# Mutations in an antibody Fv against a GFA family protein

The target is a GFA family protein from an unclassified Mesorhizobium: MLHKGSCHCGKVAFEFVAEVTDALRCNCSICARKGALLCAIPHESLTLHAWGDDLGTYSFGNRAIAHRFCRTCGIHPFAEDVREDGERNAYINLNCVSDLDRSTLSILDFDGRSA

The starting heavy (HC) and light (LC) chains, each numbered sequentially, are: VH: QVQLQESGPGLVKPSETLSLTCTVSGGSVNARFQLWGWIRQPPGKGLEWIGSISSNSSPFYNPSLKSRVTISVDTSKNQFSLKMNSMTAADTAVYYCARQEILLRKPFFFLFTSAIDYWGQGTLVTVSS VL: QSALTQPPSVSGAPGQRVAISCTGSSANIGYDHDVHWYQQLPRTAPKLLIYGSDKRASGVPDRFSGSQSGTSASLVITGLQPEDEADYFCQSSYNFFLRLVFGTGTKVTVL

The predicted pose of the binder on its target:
């Protein structure tokens, strides 16, 4: 199923094809501050519609994940693996997906703070 | 060492509800990075995942069974349970309870996989009049 | 949810090498591409054999090995022994990592 989403102002928009029935809610420091509901997809399944100047990047720790955000409105619509060898994933903030009824999701509350 | 033991009736009438309980010993249903699951195997056939639950989250179900399955945890008894409504002959199977271990893959933070590292003995459930 | 495809059976003489394929589609070999393998001896519960596509579970002999490429995985048994006669199932996830899908199963016969 094709899904569409964006940041609040619309400058960072995206599409992806997936069956979205589950989400991860991690309590780690970055995820808690984003309030994100996460779904992982193969990176090649993500189509990004954003100008380069509109898209910011935040990384920390081992810097394995690039947390992407809209430079205008500050919303974090997705994150992605930095490394491109082997499997590469994108991590979609489902709160930014416009055509998804989030009340239908099965949510795993994951204790990432203790990991 | 963790052990899992299924309990419940071995015979269920058509249209009735199956109710199974799994008792966990040597570990806790509250343990981090673990889900507690049910898997079935019709005689002579393959394995079908029914669903899994953690003690602090909603359950996750096989979409083909979701409408008639409920999985729950009783932390005070260190048990988890399966209810399956509207049983038919096609539901005759050995039912296994299982521990689903969540594994953090490296070097990719936030990339996980899961496998069943402990299985119950299995209990045959026959659906017959 | 479709099962992962495995050959129904493979056979070999003692000491030989056998390989079992496990093939998914983009719908059911999930985002992490990890495949796990289970051995089920006759009239027993399955037990974990290989996890993370290539790591042996505790107590598993090194004649068992696993690999993965794309939407396919392989379990290889070298030096085949009579006690290896069993059913073997692969398992992956779909969607995130939470929902499990099993392979159709492969019976290994030792001649």
């Amino acid at each position: 199923m094709l899904h569409k989403g964006s940041c609040h102002c619309g400058k960072v928009a995206f599409e992806f094809v997936a069956e979205v029935t589950d989400a991860l809610r991690c309590n780690c420091s970055i995820c808690a501050r984003k309030g994100a509901l996460l779904c992982a997809i193969p990176h090649e399944s993500l189509t990004l519609h954003a100008w380069g100047d509109d898209l910011g990047t935040y990384s920390f720790g081992n810097r394995a994940i690039a947390h992407r955000f809209c430079r205008t409105c500050g919303i974090h619509p997705f994150a992605e693996d930095v490394r491109e060898d082997g499997e590469r994933n994108a991590y979609i903030n489902l709160n930014c997906v416009s055509d998804l009824d989030r009340s239908t999701l099965s949510i795993l509350d994951f204790d990432g703070r203790s990991a | 060492q963790v052990q899992l033991q299924e309990s419940g009736p071995g015979l269920v009438k058509p249209s009735e509800t199956l109710s199974l309980t799994c008792t966990v010993s040597g570990g806790s249903v509250n343990a981090r990075f673990q889900l507690w699951g049910w898997i079935r195997q019709p005689p002579g056939k393959g394995l079908e995942w029914i669903g899994s639950i953690s003690s602090n989250s909603s359950p996750f179900y096989n979409p083909s069974l979701k409408s008639r399955v409920t999985i729950s945890v009783d932390t005070s008894k260190n048990q988890f349970s399966l209810k399956m409504n509207s049983m038919t002959a096609a539901d005759t199977a050995v039912y296994y309870c299982a521990r689903q271990e969540i594994l953090l893959r490296k070097p990719f933070f936030f990339l996980f996989t899961s496998a069943i590292d402990y299985w119950g003995q299995g209990t045959l459930v026959t659906v017959s009049s | 949810q479709s099962a992962l495809t495995q050959p129904p059976s493979v056979s070999g003489a003692p000491g030989q090498r056998v390989a079992i394929s496990c093939t998914g589609s983009s719908a059911n070999i999930g985002y992490d591409h990890d495949v796990h393998w289970y051995q089920q001896l006759p009239r027993t519960a399955p037990k974990l054999l290989i996890y993370g596509s290539d790591k042996r579970a505790s107590g598993v002999p090194d004649r068992f090995s696993g690999s993965q490429s794309g939407t396919s995985a392989s379990l290889v048994i070298t030096g085949l022994q009579p006690e290896d006669e069993a059913d073997y199932f692969c398992q992956s996830s779909y969607n995130f990592f939470l929902r499990l899908v099993f392979g159709t199963g492969t019976k290994v016969t030792v001649l």

All structures and changes in binding described here come from prediction, not experiment.

## Trial 1: HC S57->Y / LC F96->Y

HC S57 rests on target L108 and hydrogen-bonds to the D109 backbone, while LC F96 contacts target L24, C39 and A40. Two tyrosines are predicted to be neutral, and the starting design stays. The pose shifts: HC Y57 loses steady contact, and LC Y96 trades target L24 for a hydrogen bond to the E19 backbone. Gains and losses may cancel.

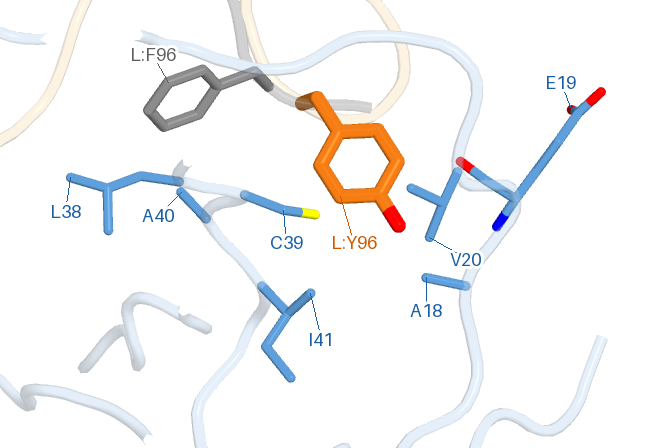
LC F96->Y beside target E19, C39 and A40, with the old side chain gray, the new orange and target residues blue. Each close-up shows one of several predicted models, with close polar atoms joined by dashes; the discussion ignores those that don't recur across predictions.

## Trial 2: HC R32->Y / LC D32->N / LC F97->L

HC R32 hydrogen-bonds to target S114, LC D32 grazes target E87, and LC F97 lies against target L24 and L108. The mutations are predicted to impair binding. The variant cannot be placed reliably, so contacts offer no explanation.

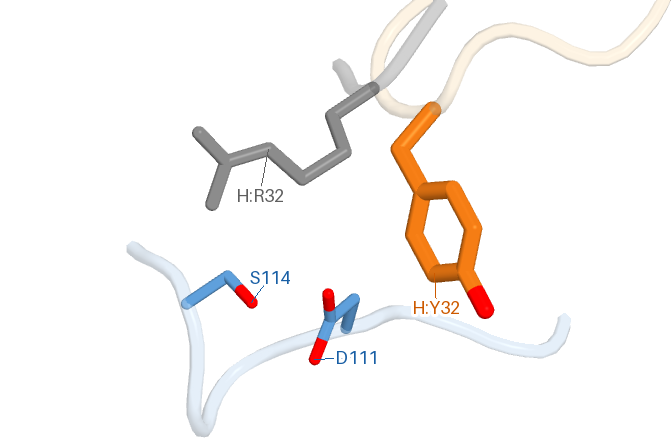
HC R32->Y with target D111 and S114.

## Trial 3: HC S57->M / LC N95->T / LC R99->K

HC S57 meets target L108 and D109. Both LC residues hydrogen-bond to target T21, and LC R99 forms a salt bridge with target D22. This combination is predicted to be deleterious. Disturbed polar contacts could be responsible, but the pose is too uncertain to tell.

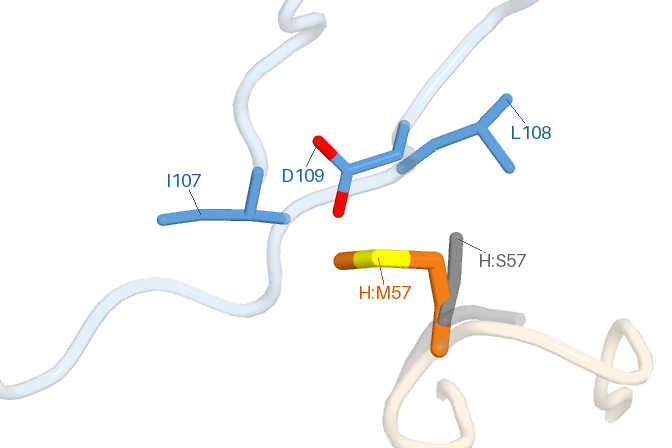
HC S57->M, overlaid on the earlier pose, near target I107, L108 and D109.

## Trial 4: HC F33->N / LC Y31->R

HC F33 in CDR-H1 contacts target F110 and A115; LC Y31 in CDR-L1 contacts target I41 and P42. Replacing both rings is predicted to improve binding, and the pair is carried forward. HC N33 retains target F110 and hydrogen-bonds to the D111 backbone. LC R31 keeps its predecessor's packing and bonds to the backbone of target A40. Satisfying exposed backbone groups probably helps, though neither mutation is tested alone.

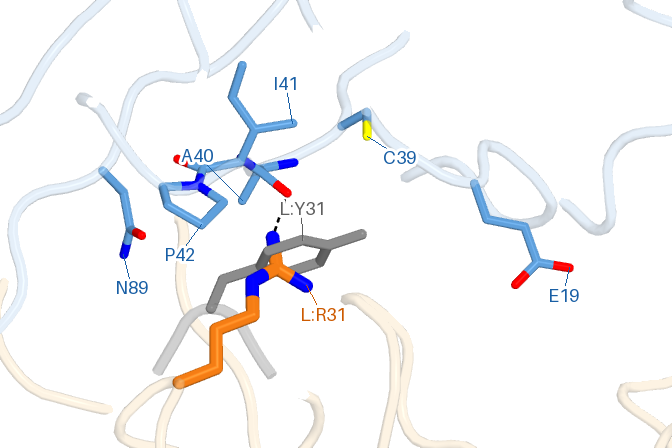
LC Y31->R with target A40, I41 and P42.

## Trial 5: HC R32->S / LC F97->Y

HC R32 now forms a salt bridge with target D111 and a hydrogen bond with S114, whereas LC F97 only brushes target L24. The change is predicted to be harmless but is not kept. HC S32 hydrogen-bonds to target D111, perhaps compensating for the bridge, and LC Y97 finds no stable partner.

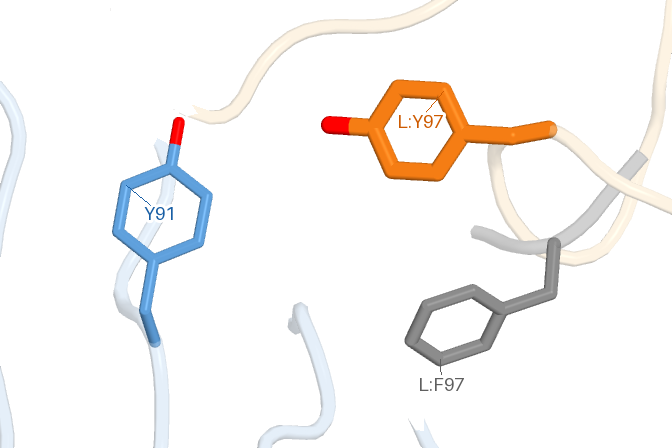
LC F97->Y near target Y91, with the old binder overlaid on the new pose.

## Trial 6: HC F60->M / HC F110->M / HC F112->I

HC F60 touches target D22, S106 and L108. In CDR-H3, HC F110 sits among target C31, I65, H67 and Y91, and HC F112 against target L24 and F110. The predicted effect is neutral, leaving the best design so far unchanged. Packing thins at each position, but HC M110 retains target C31 and Y91, and HC I112 retains target F110. That remaining hydrophobic contact may suffice.

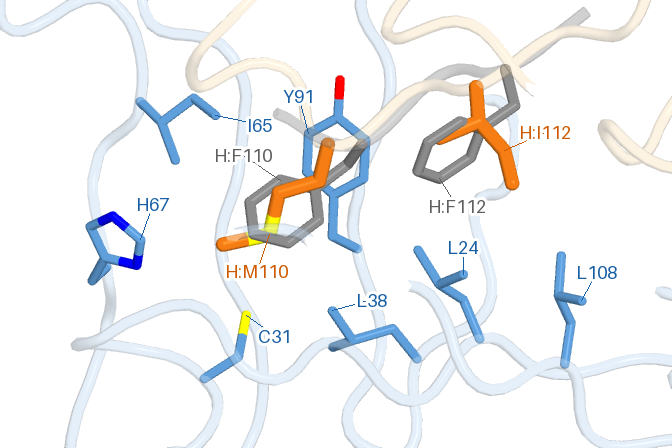
HC F110->M / HC F112->I among target L24, C31 and Y91.

## Trial 7: HC F60->L / LC F96->Y / LC R99->D

HC F60 lies on target D22, S106 and L108, and LC F96 on target L24, C39 and A40. LC R99 pairs with target D22. These mutations are predicted to be very harmful. No trustworthy pose emerges, but an aspartate facing target D22 plausibly turns attraction into repulsion.

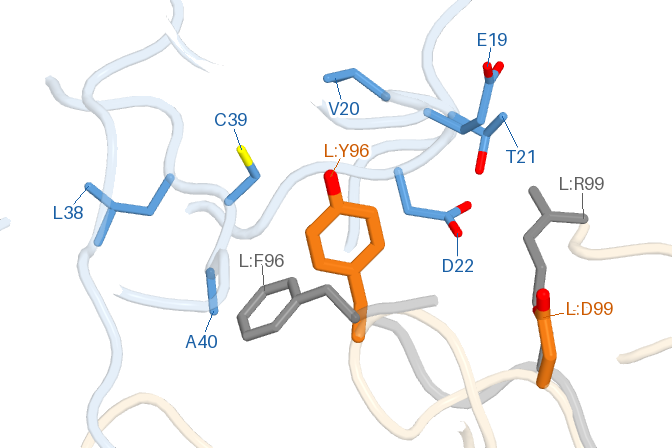
LC F96->Y / LC R99->D near target T21, D22 and A40.

## Trial 8: LC G30->T / LC D32->E / LC R99->L

LC G30 skims target E87, LC D32 rests against it, and LC R99 bridges to target D22. The set is predicted to be neutral and is not adopted. LC T30 and L99 make no lasting contact. LC E32 gains a salt bridge to target R83, though close to the like-charged E87, and HC R105 pairs with target E87. These bridges may offset the lost one.

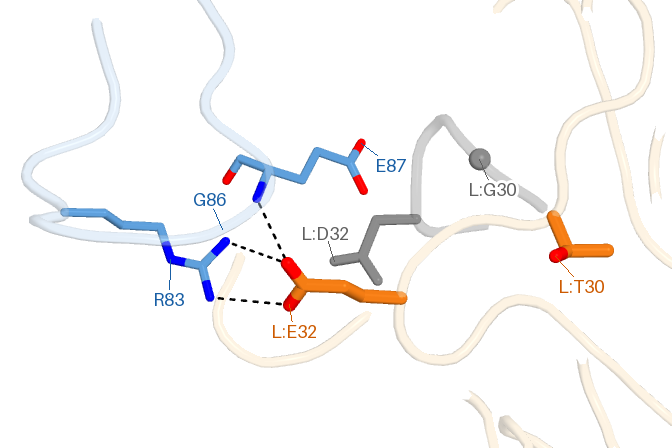
LC D32->E / LC G30->T near target R83 and E87, with the old binder overlaid on the new pose.

## Trial 9: LC G30->N / LC F97->R

LC G30 and F97 lightly touch target E87 and L24, respectively. Their replacement is predicted to be harmless, and the best design so far stands. LC R97 forms a salt bridge with target E19, but HC F112 leaves target F110 and LC R31 loses its backbone bond, possibly cancelling the gain.

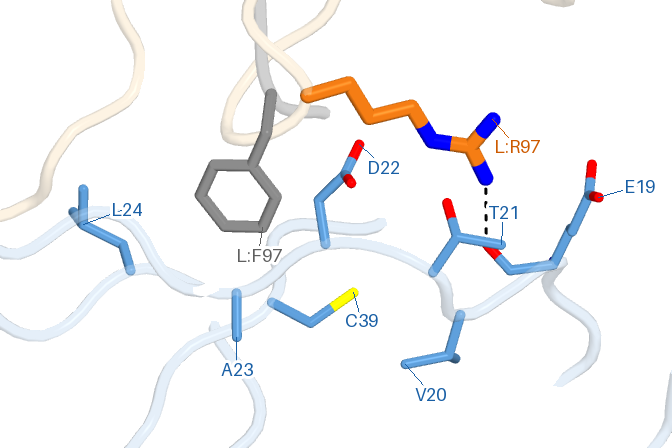
LC F97->R with target E19, D22 and L24.

## Trial 10: HC L104->P / HC F110->Y / HC F112->L

HC L104 contacts target F110, HC F112 contacts target L24 and F110, and HC F110 meets target C31, I65, H67 and Y91. The mutations are predicted to be beneficial and are all retained. HC P104 adds target A115, HC Y110 exchanges target H67 for L38, and HC L112 keeps both partners. HC P107 and F108 also reach target A64, suggesting that the whole loop fits better, perhaps stiffened by the new proline.

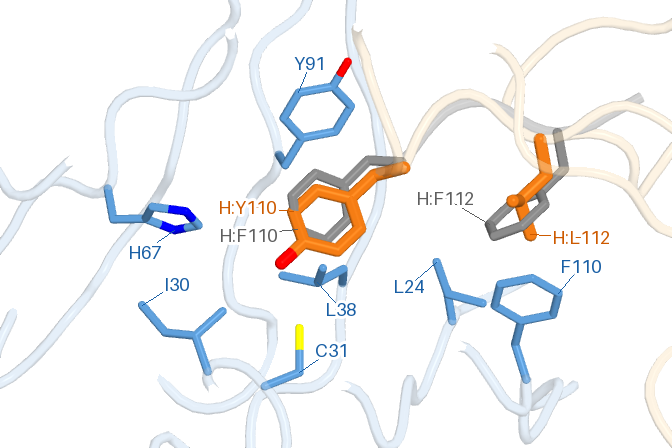
HC F110->Y / HC F112->L among target L24, C31, L38 and Y91.

## Trial 11: HC S58->R / LC F97->A / LC L98->I

HC S58 grazes target L105, S106 and I107. LC F97 and L98 both cover target L108, the latter also touching target D22. This trial is predicted to impair binding. HC R58 bonds to the target backbone at S103 and L105, and LC I98 preserves its contacts. However, LC A97 no longer reaches the target, and LC R31 loses hydrogen bonds to target R88 and N89. The losses probably outweigh the new bonds.

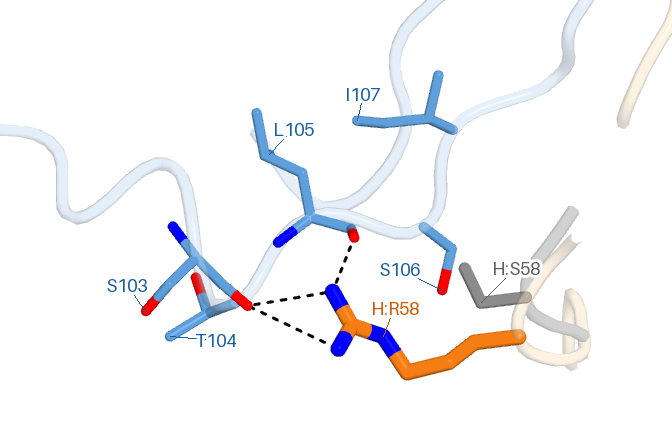
HC S58->R beside target S103 and L105.

## Trial 12: HC S57->D / HC S58->K

These CDR-H2 serines make only glancing contact, HC S57 with target I107 and HC S58 with target L105 through I107. Charging them is predicted to be harmful. HC D57 has no steady partner, and HC K58 merely brushes target I107. Such small contact changes do not explain the result.

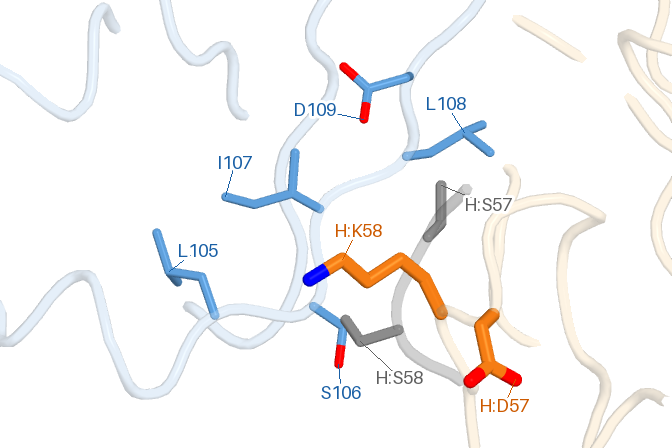
HC S57->D / HC S58->K along target L105 through D109.

## Trial 13: HC R32->K / HC P59->H / HC L112->S

HC R32 bridges to target D111, the HC P59 backbone bonds to target S106, and HC L112 rests on target L24 and F110. The predicted effect is deleterious. In a shifted pose, HC H59 keeps the backbone bond, HC K32 loses the bridge, and HC S112 disengages. Since neutral trial 5 also gives up that bridge, lost hydrophobic packing is the likelier cause.

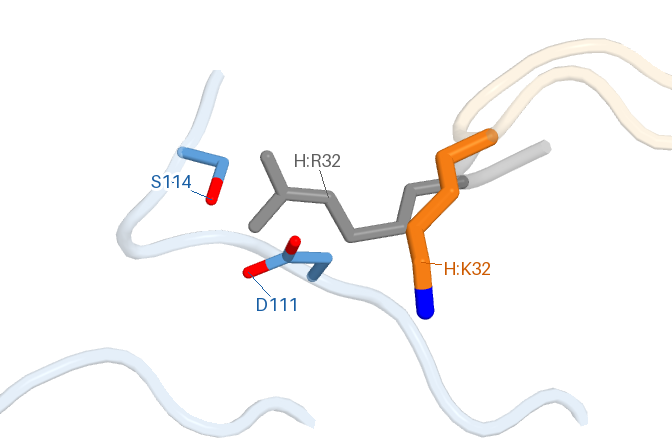
HC R32->K with target D111 and S114.

## Trial 14: HC F108->H / HC F109->G / LC D32->L

HC F108 contacts target A64, D81 and R83; HC F109 contacts target C26, F110, G112 and A115; LC D32 pairs with target R83. The combination is predicted to be helpful and becomes the best design so far. HC H108 lies against target I65 and Y91 and hydrogen-bonds to target D81 and Y91, which a phenyl ring cannot do. LC L32 covers target A40, I41 and P42, and HC K106 gains bonds to target D81 and E87. HC G109 surrenders most contact but may let the loop settle. Better matching of polar and nonpolar surfaces probably underlies the joint gain.

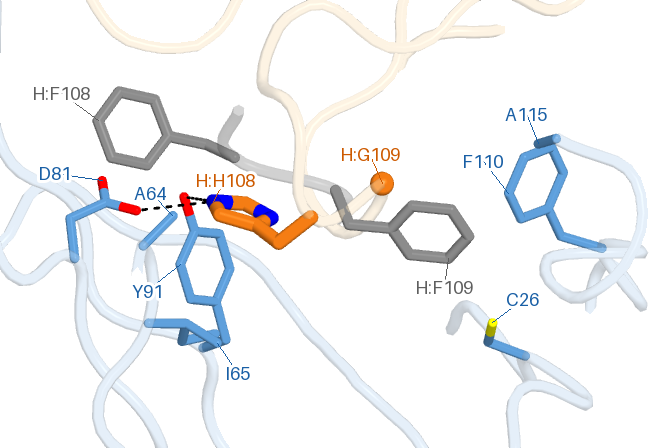
HC F108->H / HC F109->G near target I65, D81, Y91 and F110.

## Trial 15: HC E101->L / HC L111->G / LC H33->G

HC E101 and LC H33 lack steady target contacts, and HC L111 only skims target A40, N89 and Y91. Mutating them is predicted to impair binding severely. The replacements make almost no contact, HC K106 loses target D81 and E87, and HC H108 loses target I65. The original residues may therefore support the shape of CDR-H3.

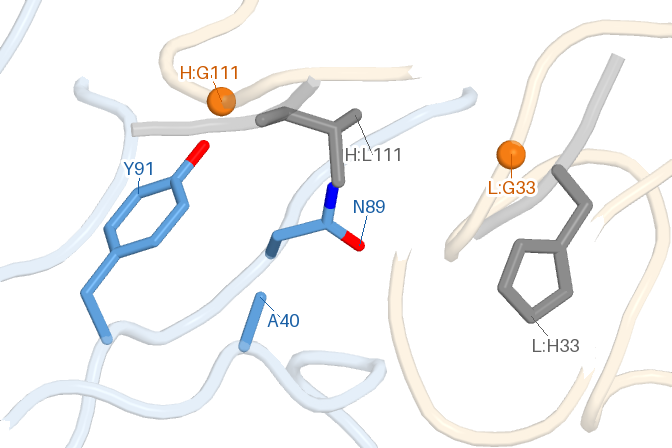
HC L111->G / LC H33->G near target A40, N89 and Y91.

## Trial 16: HC L111->G / LC F97->S

HC L111 lightly meets target A40, N89 and Y91, while LC F97 covers target L108. The pair is predicted to be strongly deleterious. The pose moves, HC G111 loses contact, LC S97 only grazes target D22, and HC K106 and H108 suffer the same losses as in trial 15. The shared glycine may loosen the loop, although it is never tested alone.

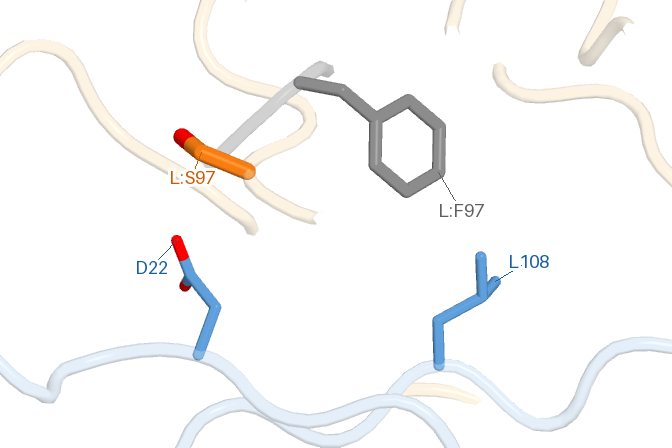
LC F97->S with target D22 and L108.

## The final design and what the target favors

The best design overall comes from trial 14 and carries HC F33->N / L104->P / F108->H / F109->G / F110->Y / F112->L and LC Y31->R / D32->L. Its interface is confidently modelled, and its predicted binding is greatly improved over the start.

Its sequence is: VH: QVQLQESGPGLVKPSETLSLTCTVSGGSVNARNQLWGWIRQPPGKGLEWIGSISSNSSPFYNPSLKSRVTISVDTSKNQFSLKMNSMTAADTAVYYCARQEILPRKPHGYLLTSAIDYWGQGTLVTVSS VL: QSALTQPPSVSGAPGQRVAISCTGSSANIGRLHDVHWYQQLPRTAPKLLIYGSDKRASGVPDRFSGSQSGTSASLVITGLQPEDEADYFCQSSYNFFLRLVFGTGTKVTVL

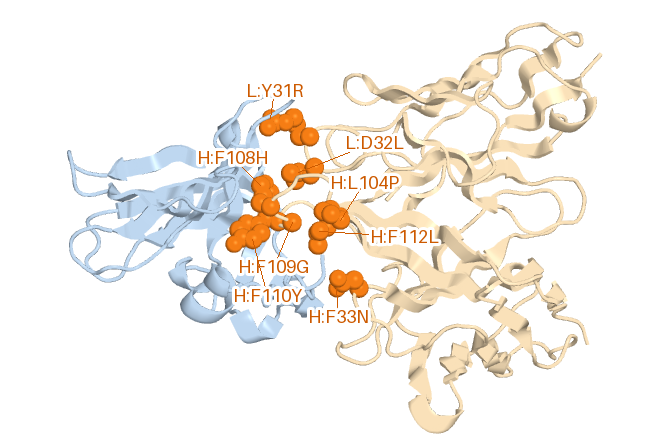
The final complex, with the target pale blue, the binder pale orange and mutated side chains as orange spheres.

The predictions favor an interface built around CDR-H3. HC 110 suits a large side chain such as tyrosine against target C31, L38, I65 and Y91, and HC 112 a hydrophobic one against target L24 and F110. HC 108 suits a hydrogen-bonding ring beside target D81 and Y91. Nonpolar side chains at HC 60 and LC 96 to 98 cover target L108, while LC L32 covers target A40 to P42.

Around this packing, the models favor positive charges facing the target's acids: HC R32 at D111, HC K106 at D81, LC R31 at E44 and LC R99 at D22, although the first and last appear replaceable. HC N33 and LC R31 also bond to the target backbone. The predictions, all from combined mutations, argue against an acid at LC 99, charges at HC 57 and 58, small residues at HC 112 or LC 97, and especially glycine at HC 111, which may matter more for loop shape than for direct contact.